Side chain replacements in a nanobody against an archaeal protein

The target is an archaeal pyridoxamine 5'-phosphate oxidase N-terminal domain-containing protein: MGKRDEFLQSQKILRLSTIDKKTPHIVPVWYRYSGKKFYIGTNTKTEKAKNVKRNKHVAFCVDVGIKSPDIYGVMGQGEASLILENTKVKLIAKKILLRYFDDIENKSAKELLDDTDCIIEIIPKKFSVWSY

The starting binder is a nanobody: QVQLVESGGGSVQAGGSLRLSCAASGSISSNFAMAWFRQAPGKGREGVAVIGSSPYYADAVKGRFTISQDNAKNTLYLQMNSLKPEDTAMYYCAAISRIDFRAFGLLPGNVSYWGQGTQVTVSS

Backbone model:
């Protein structure tokens, strides 16, 4: 597993850009990187989910560091789709939430799992990596 | 379809009070946190308060503003006391998913539903 993929698996915040007609929209998200894809748990009524439904093209950025030699980042473009089937949504959402909670039985984690009704799946098409 | 309608804005002198109301139509309830944002002229929208068992307030309004909700009327309120000229802004009712609120707080980009806003003007 290469340095890029290890980095993406280890980090906790991804900046996701989606398109609202001709206007870019950008927000931070919790995510999981697995099988060379990104997964984001959300609600179908959020702007990011509505934007992906209308336009599959997305951009992303994950980065760390403010001083050399600890600067590393990955950004890119990809195609996103929504996963809506409930059993699949809950399975993937559980895997995402366990990156941020120690136990899925935690009250907050269970509430967020219940609130999750879709997954944004991103297939990356381009990567840019920087290190300094 | 969800609609949020604010009312109660107006002009007051510094030190005065206003109470904003937000009537929600449609079914917003269980997956969203209800909140107030504001936008001063030439500025971005900023979070003001979010309802909850332990309500959140922006530092600039703590101790002066109180958020509350009447579940029977499906109405959110913002009681604004000791108003200052810097409170002058368009005030928006908003619904934000609990996931987005838990992860990143009151980010305007994460708001799912906005009201049209009500103007508050505070003169010195």
């Amino acid at each position: 597993m290469g340095k890029r993929d290890e980095f993406l698996q280890s980090q906790k915040i991804l900046r996701l850009s989606t398109i609202d007609k001709k206007t870019p929209h950008i927000v931070p998200v919790w995510y999981r990187y697995s099988g060379k894809k990104f997964y984001i748990g959300t609600n179908t009524k959020t702007e990011k989910a509505k934007n992906v439904k209308r336009n599959k093209h997305v951009a992303f950025c994950v980065d760390v560091g403010i001083k050399s030699p600890d600067i590393y980042g990955v950004m890119g473009q990809g195609e996103a789709s929504l996963i809506l089937e409930n059993t699949k949504v809950k399975l993937i959402a559980k895997k995402i939430l366990l990156r941020y909670f120690d136990d899925i039985e935690n009250k907050s984690a269970k509430e967020l799992l219940d609130d999750t009704d879709c997954i944004i799946e991103i297939i990356p098409k381009k990567f840019s990596v920087w290190s300094y | 379809q969800v609609q949020l309608v604010e009312s109660g804005g107006g002009s007051v002198q510094a030190g005065g009070s206003l109470r904003l109301s937000c009537a929600a139509s449609g079914s917003i309830s269980s997956n969203f946190a209800m909140a107030w944002f504001r936008q001063a002229p030439g500025k971005g929208r900023e979070g003001v308060a979010v309802i909850g068992s332990s309500p959140y307030y922006a530092d600039a309004v703590k101790g002066r503003f109180t958020i509350s909700q009447d579940n029977a009327k499906n109405t959110l309120y913002l009681q604004m006391n000791s108003l200052k000229p810097e409170d002058t802004a368009m005030y928006y009712c908003a619904a934000i998913s609990r996931i987005d609120f838990r992860a990143f707080g009151l980010l305007p980009g994460n708001v799912s539903y906005w009201g049209q806003g009500t103007q508050v003007t505070v003169s010195s």

Residues are numbered sequentially along each chain, not by an antibody scheme. The target site includes a hydrophobic patch of strand and loop residues (I13, V27, P28, V29, W30), a lysine-rich stretch (K45, K48, K50) and a helix bearing L112 and D115. The nanobody meets it mainly through CDR3, with help from CDR1. All structures and effects on binding here are computed predictions, not measurements.

The first variant replaces D with N at position 100 in CDR3, where the aspartate forms a salt bridge with target K48. It underperforms the starting design in silico by a wide margin, with no reliable binding pose. Asparagine is similar in size but neutral, so the charge is probably what matters.

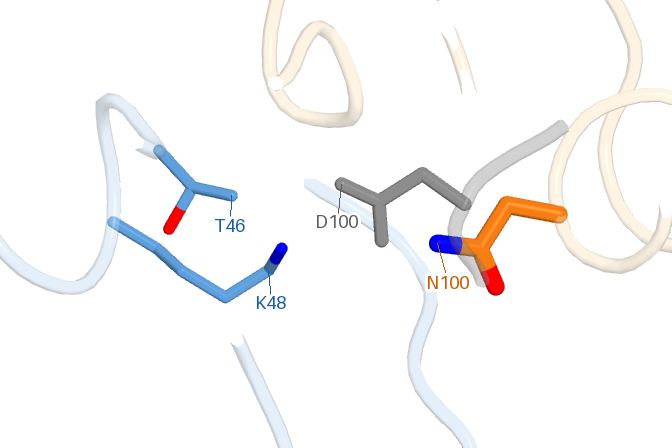
D to N at position 100 near target T46 and K48, with the old side chain gray, the new one orange and target residues blue. Here and below, any dashes link polar atoms that lie close in one sampled model; the text goes by what most predictions agree on, which may be fewer bonds.

The next variant has two CDR3 replacements, I to S at position 99 and F to S at position 104. I99 rests against target T42, L112 and T116, while F104 covers target I13, P28, V29 and W30. The pair underperforms heavily in silico and cannot be placed with confidence. Small, polar serines likely leave hydrophobic surface uncovered, though either could be responsible.

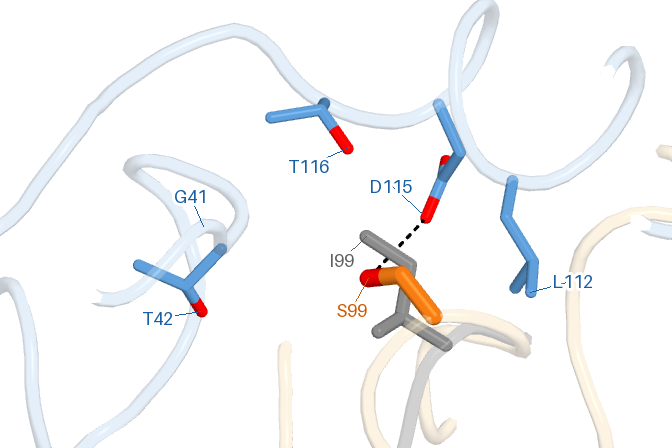
I to S at position 99, with target G41, T42, L112, D115 and T116.

Then comes F to N at position 104 alone, exchanging the ring that lies on the target's hydrophobic patch. This variant falls far short in silico, and its pose is uncertain. The phenylalanine appears to be an anchor that a small amide cannot replace.

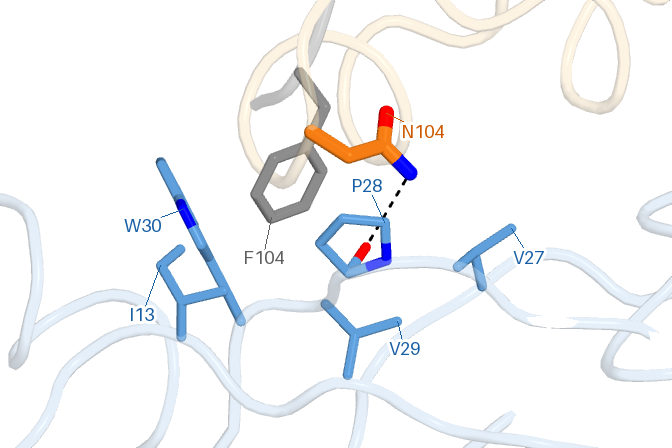
F to N at position 104, with target I13, V27, P28, V29 and W30.

Another variant combines I to L at position 99, beside target T42, L112 and T116, with Y to E at position 113, where the CDR3 tyrosine leans on target K45. It outperforms the starting design in silico and becomes the best design so far, so both replacements carry forward. L99 only grazes target G41, L112 and T116, while E113 forms a salt bridge with target K50. An acid suits this lysine-rich stretch, but the two contributions cannot be separated.

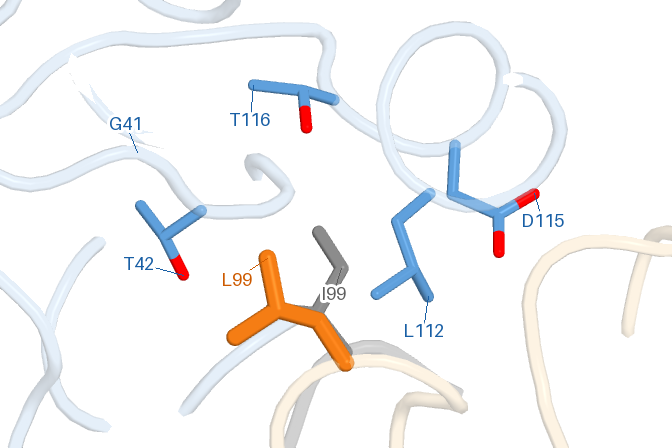
I to L at position 99, with target G41, T42, L112, D115 and T116.

The same positions change again, with L to H at position 99 and E to F at position 113, replacing the light contact near target L112 and the partner of target K50. In silico, the result badly underperforms the best design so far and yields no dependable pose. Phenylalanine cannot form the salt bridge, and histidine may be too polar for its surroundings.

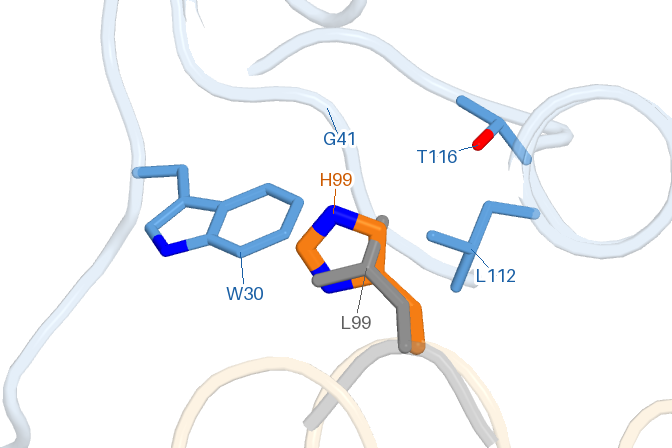
L to H at position 99, with target W30, G41, L112 and T116.

Next is A to F at position 103, a CDR3 residue whose methyl group sits against target W30. The variant underperforms sharply in silico, leaving the complex uncertain. A ring might seem a natural partner for tryptophan, but there may be room for only a small side chain.

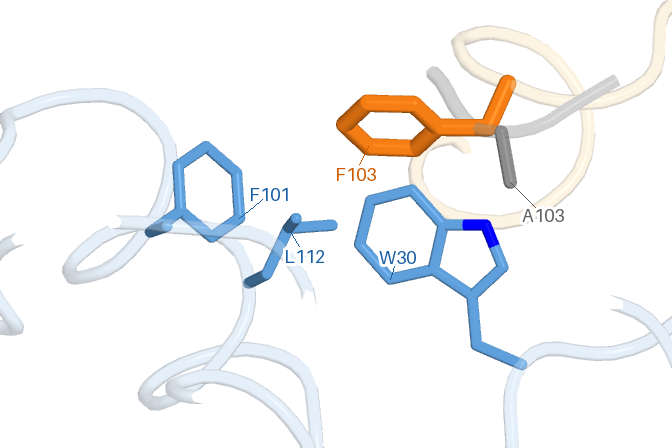
A to F at position 103, with target W30, F101 and L112.

S to L at position 112 comes together with E to D at position 113. The CDR3 serine brushes target K45, T46, E47 and K50, and the glutamate pairs with K50. This combination fares much worse in silico. The new leucine lies against target K45 and T46, and binder L99 settles against target W30 and L112, but D113 holds no lasting contact. Aspartate may be too short to reach K50, or the leucine may shift the loop.

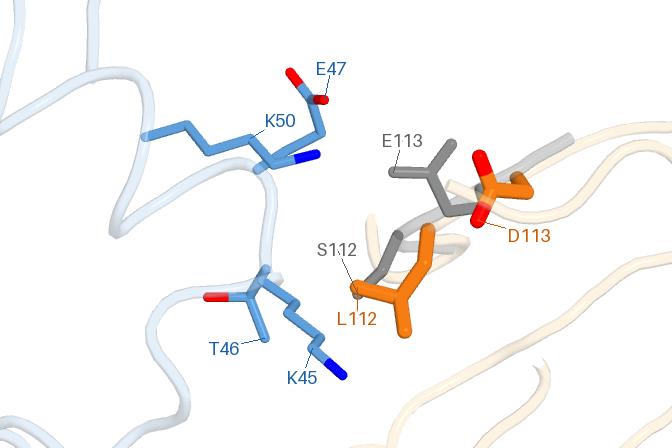
S to L at position 112 and E to D at position 113, with target K45, T46, E47 and K50.

The following variant makes R to Q at position 102 and A to S at position 103. The CDR3 arginine lies along target F101 and L112, and the alanine meets target W30. Underperformance in silico is severe, with no trustworthy pose. Glutamine is shorter than arginine and serine more polar than alanine, so either could disturb this nonpolar packing.

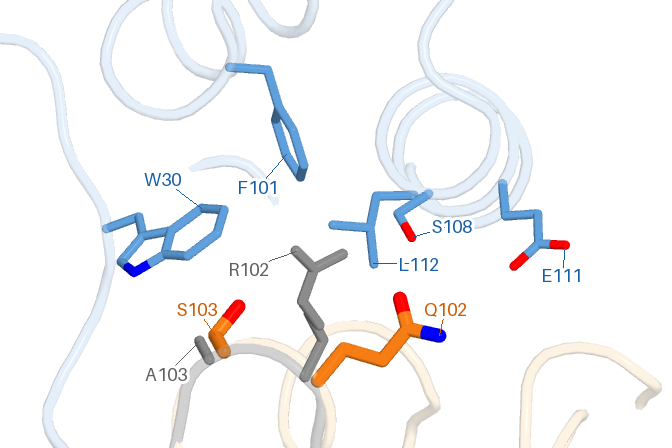
R to Q at position 102 and A to S at position 103, with target W30, F101, S108, E111 and L112.

Over in CDR1, a variant replaces N with S at position 31, where the asparagine rests against target D115. It outperforms the best design so far in silico and takes its place. S31 keeps that contact and adds a hydrogen bond to D115, probably because its short side chain puts a hydroxyl at a suitable distance from the carboxylate.

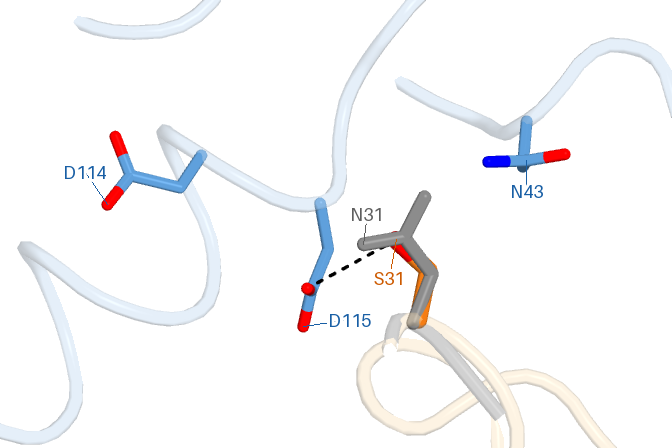
N to S at position 31, with target N43, D114 and D115.

With S31 carried forward, F to Y at position 104 is paired with N to D at position 110. These CDR3 residues contact the target's hydrophobic patch, F104 around P28 and W30, and N110 at V27. The variant underperforms greatly in silico, and no convincing pose emerges. A hydroxyl and a charge could each be costly to bury there.

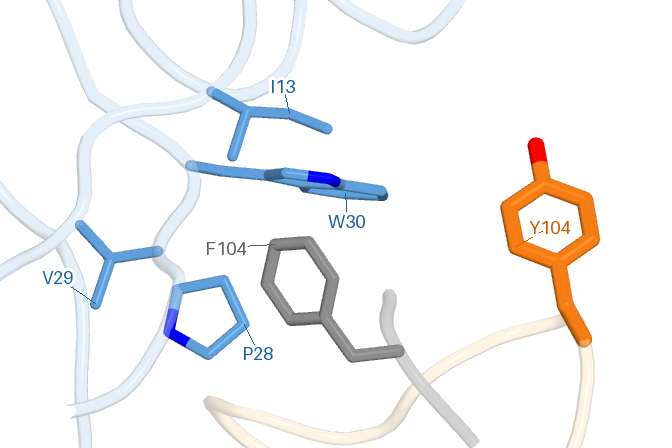
F to Y at position 104, laid onto the earlier design's pose, with target I13, P28, V29 and W30.

N to D at position 110 is then tried alone, changing the amide beside target V27 to an acid. It too underperforms by a large margin in silico. D110 forms a salt bridge with target K48 and binder L99 presses against target L112, but binder F32 loses target T46 and binder R102 loses target F101. The new charge pair apparently does not make up for the disturbed packing. This replacement could also account for the previous result without any help from the tyrosine.

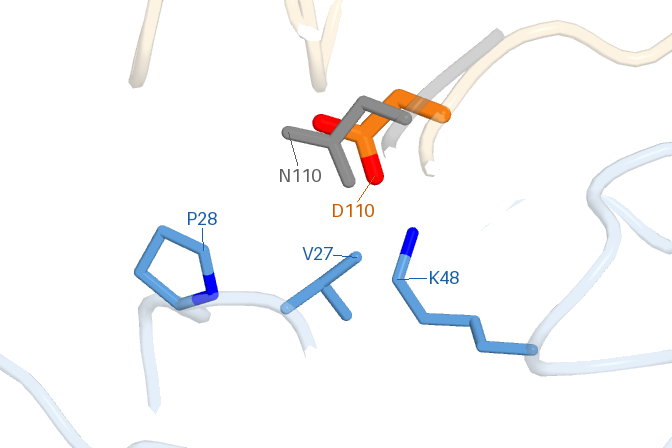
N to D at position 110, with target V27, P28 and K48.

A further variant joins A to S at position 103 with F to Y at position 104, both in contact with target W30, the ring also with I13, P28 and V29. In silico it trails far behind the best design so far, without a credible pose. Each replacement adds a hydroxyl, which may be poorly satisfied against a nonpolar surface.

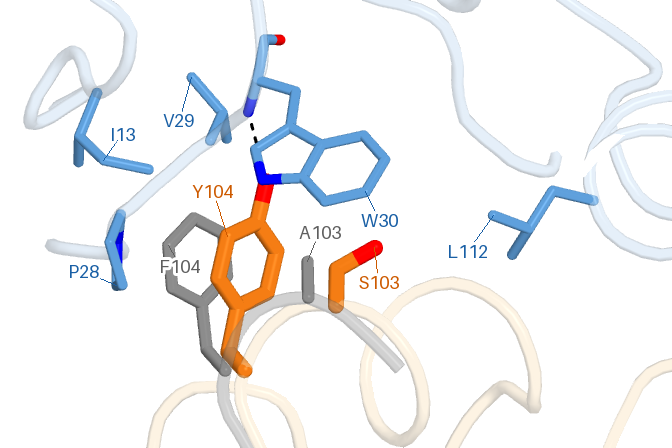
F to Y at position 104 and A to S at position 103, with target I13, P28, V29, W30 and L112.

F to M at position 32 and F to I at position 104 exchange the CDR1 ring lying on target N43, K45 and T46 and the CDR3 ring on the hydrophobic patch. Together they underperform markedly in silico, and the nanobody's placement is unresolved. Both new side chains are hydrophobic, which suggests that a flat aromatic shape matters at one or both positions.

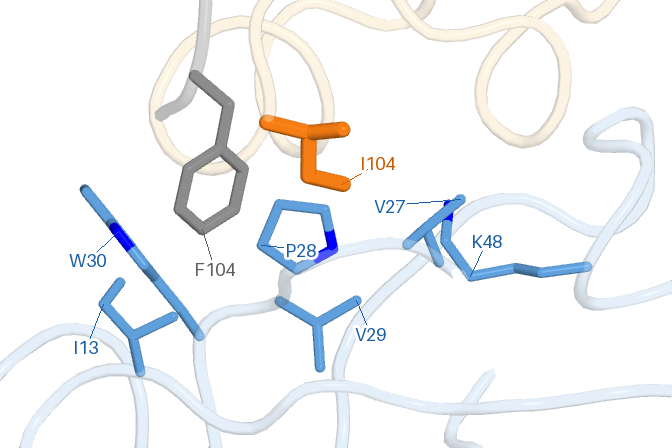
F to I at position 104, with target I13, V27, P28, V29, W30 and K48.

N to G at position 110 removes the side chain that touches target V27. The outcome in silico is far worse. G110 only skims target T46 and K48, and binder G109 trades its backbone hydrogen bond to target H25 for one to E47. Binder R102 leaves target F101 and hydrogen bonds to S108, binder L99 gains packing on target L112, and the salt bridge from binder E113 to target K50 disappears. Since aspartate also rearranges distant contacts, asparagine probably helps hold CDR3 in shape.

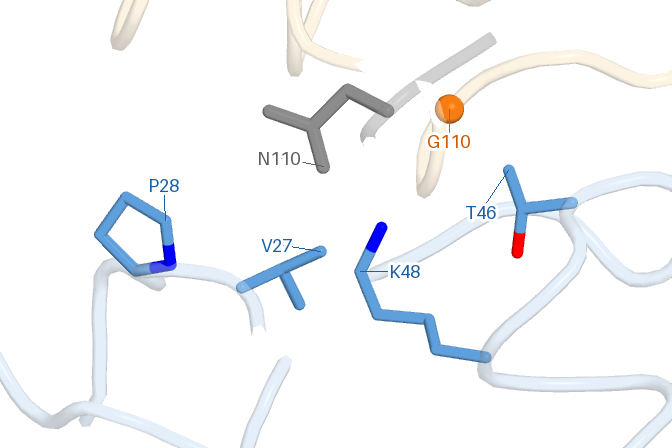
N to G at position 110, with target V27, P28, T46 and K48.

Another pairing is S to A at position 29, a CDR1 residue in faint contact with target K45, and A to Y at position 103, against target W30. It underperforms steeply in silico and gives no reliable pose. Crowding at position 103 would fit the earlier phenylalanine result, although an effect from position 29 cannot be excluded.

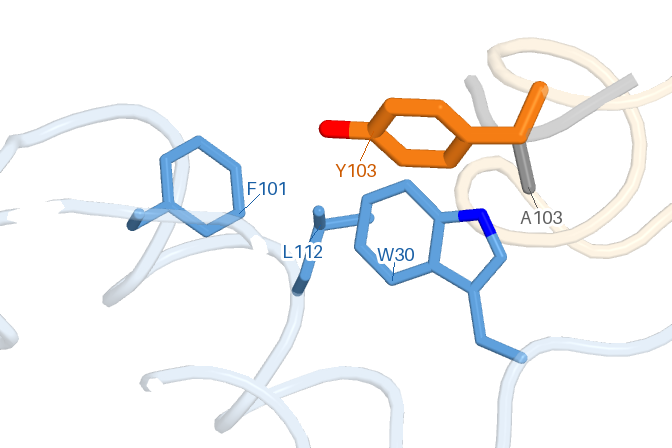
A to Y at position 103, with target W30, F101 and L112.

S to N at position 97, where CDR3 lightly touches target T46, is combined with F to L at position 104 on the hydrophobic patch. The variant substantially underperforms in silico, with its pose in doubt. Leucine may cover the patch less fully than the ring, or asparagine may crowd the base of the loop.

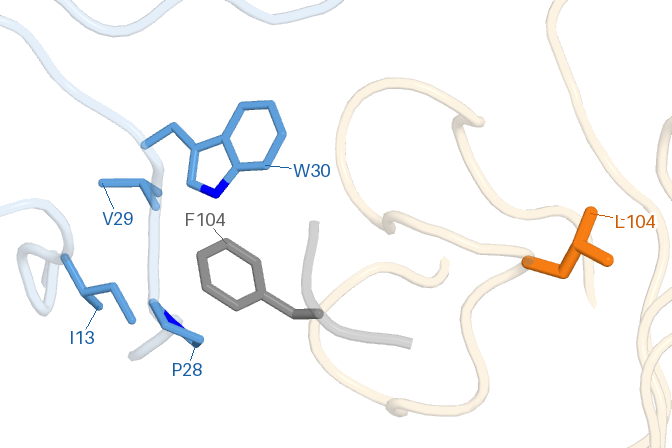
F to L at position 104, laid onto the earlier design's pose, with target I13, P28, V29 and W30.

The best design overall carries N to S at position 31, I to L at position 99 and Y to E at position 113. It far outperforms the starting design in silico, with a confidently predicted interface: QVQLVESGGGSVQAGGSLRLSCAASGSISSSFAMAWFRQAPGKGREGVAVIGSSPYYADAVKGRFTISQDNAKNTLYLQMNSLKPEDTAMYYCAAISRLDFRAFGLLPGNVSEWGQGTQVTVSS

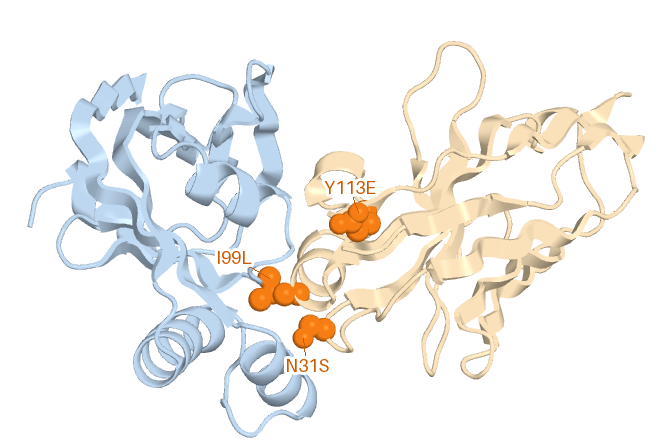
The final complex, with the target pale blue, the binder pale orange and side chains that differ from the start as orange spheres.

For this target, the predictions favor a hydrophobic CDR3 core with polar partners around it. Binder F104 covers target I13, P28, V29 and W30, a small A103 fits against W30, and L107 meets P28. Binder R102 lies along target F101 and L112, and F32 along N43, K45 and T46. The neutral N110 sits on target V27, next to G109 and its backbone hydrogen bond to target H25. Around this core, the predictions favor acids facing lysines, with binder D100 at target K48 and E113 at K50. Target D115 takes a hydrogen bond from binder S31 and a salt bridge from binder R98.

The clearest things to avoid, judging by single replacements, are neutralizing position 100, putting a bulky ring at 103, putting a small polar residue at 104, and using aspartate or glycine at 110. Every variant lacking F104 underperforms in silico, though most carry a second replacement. A new salt bridge is not enough in itself, as the predictions favor one where the surrounding packing survives.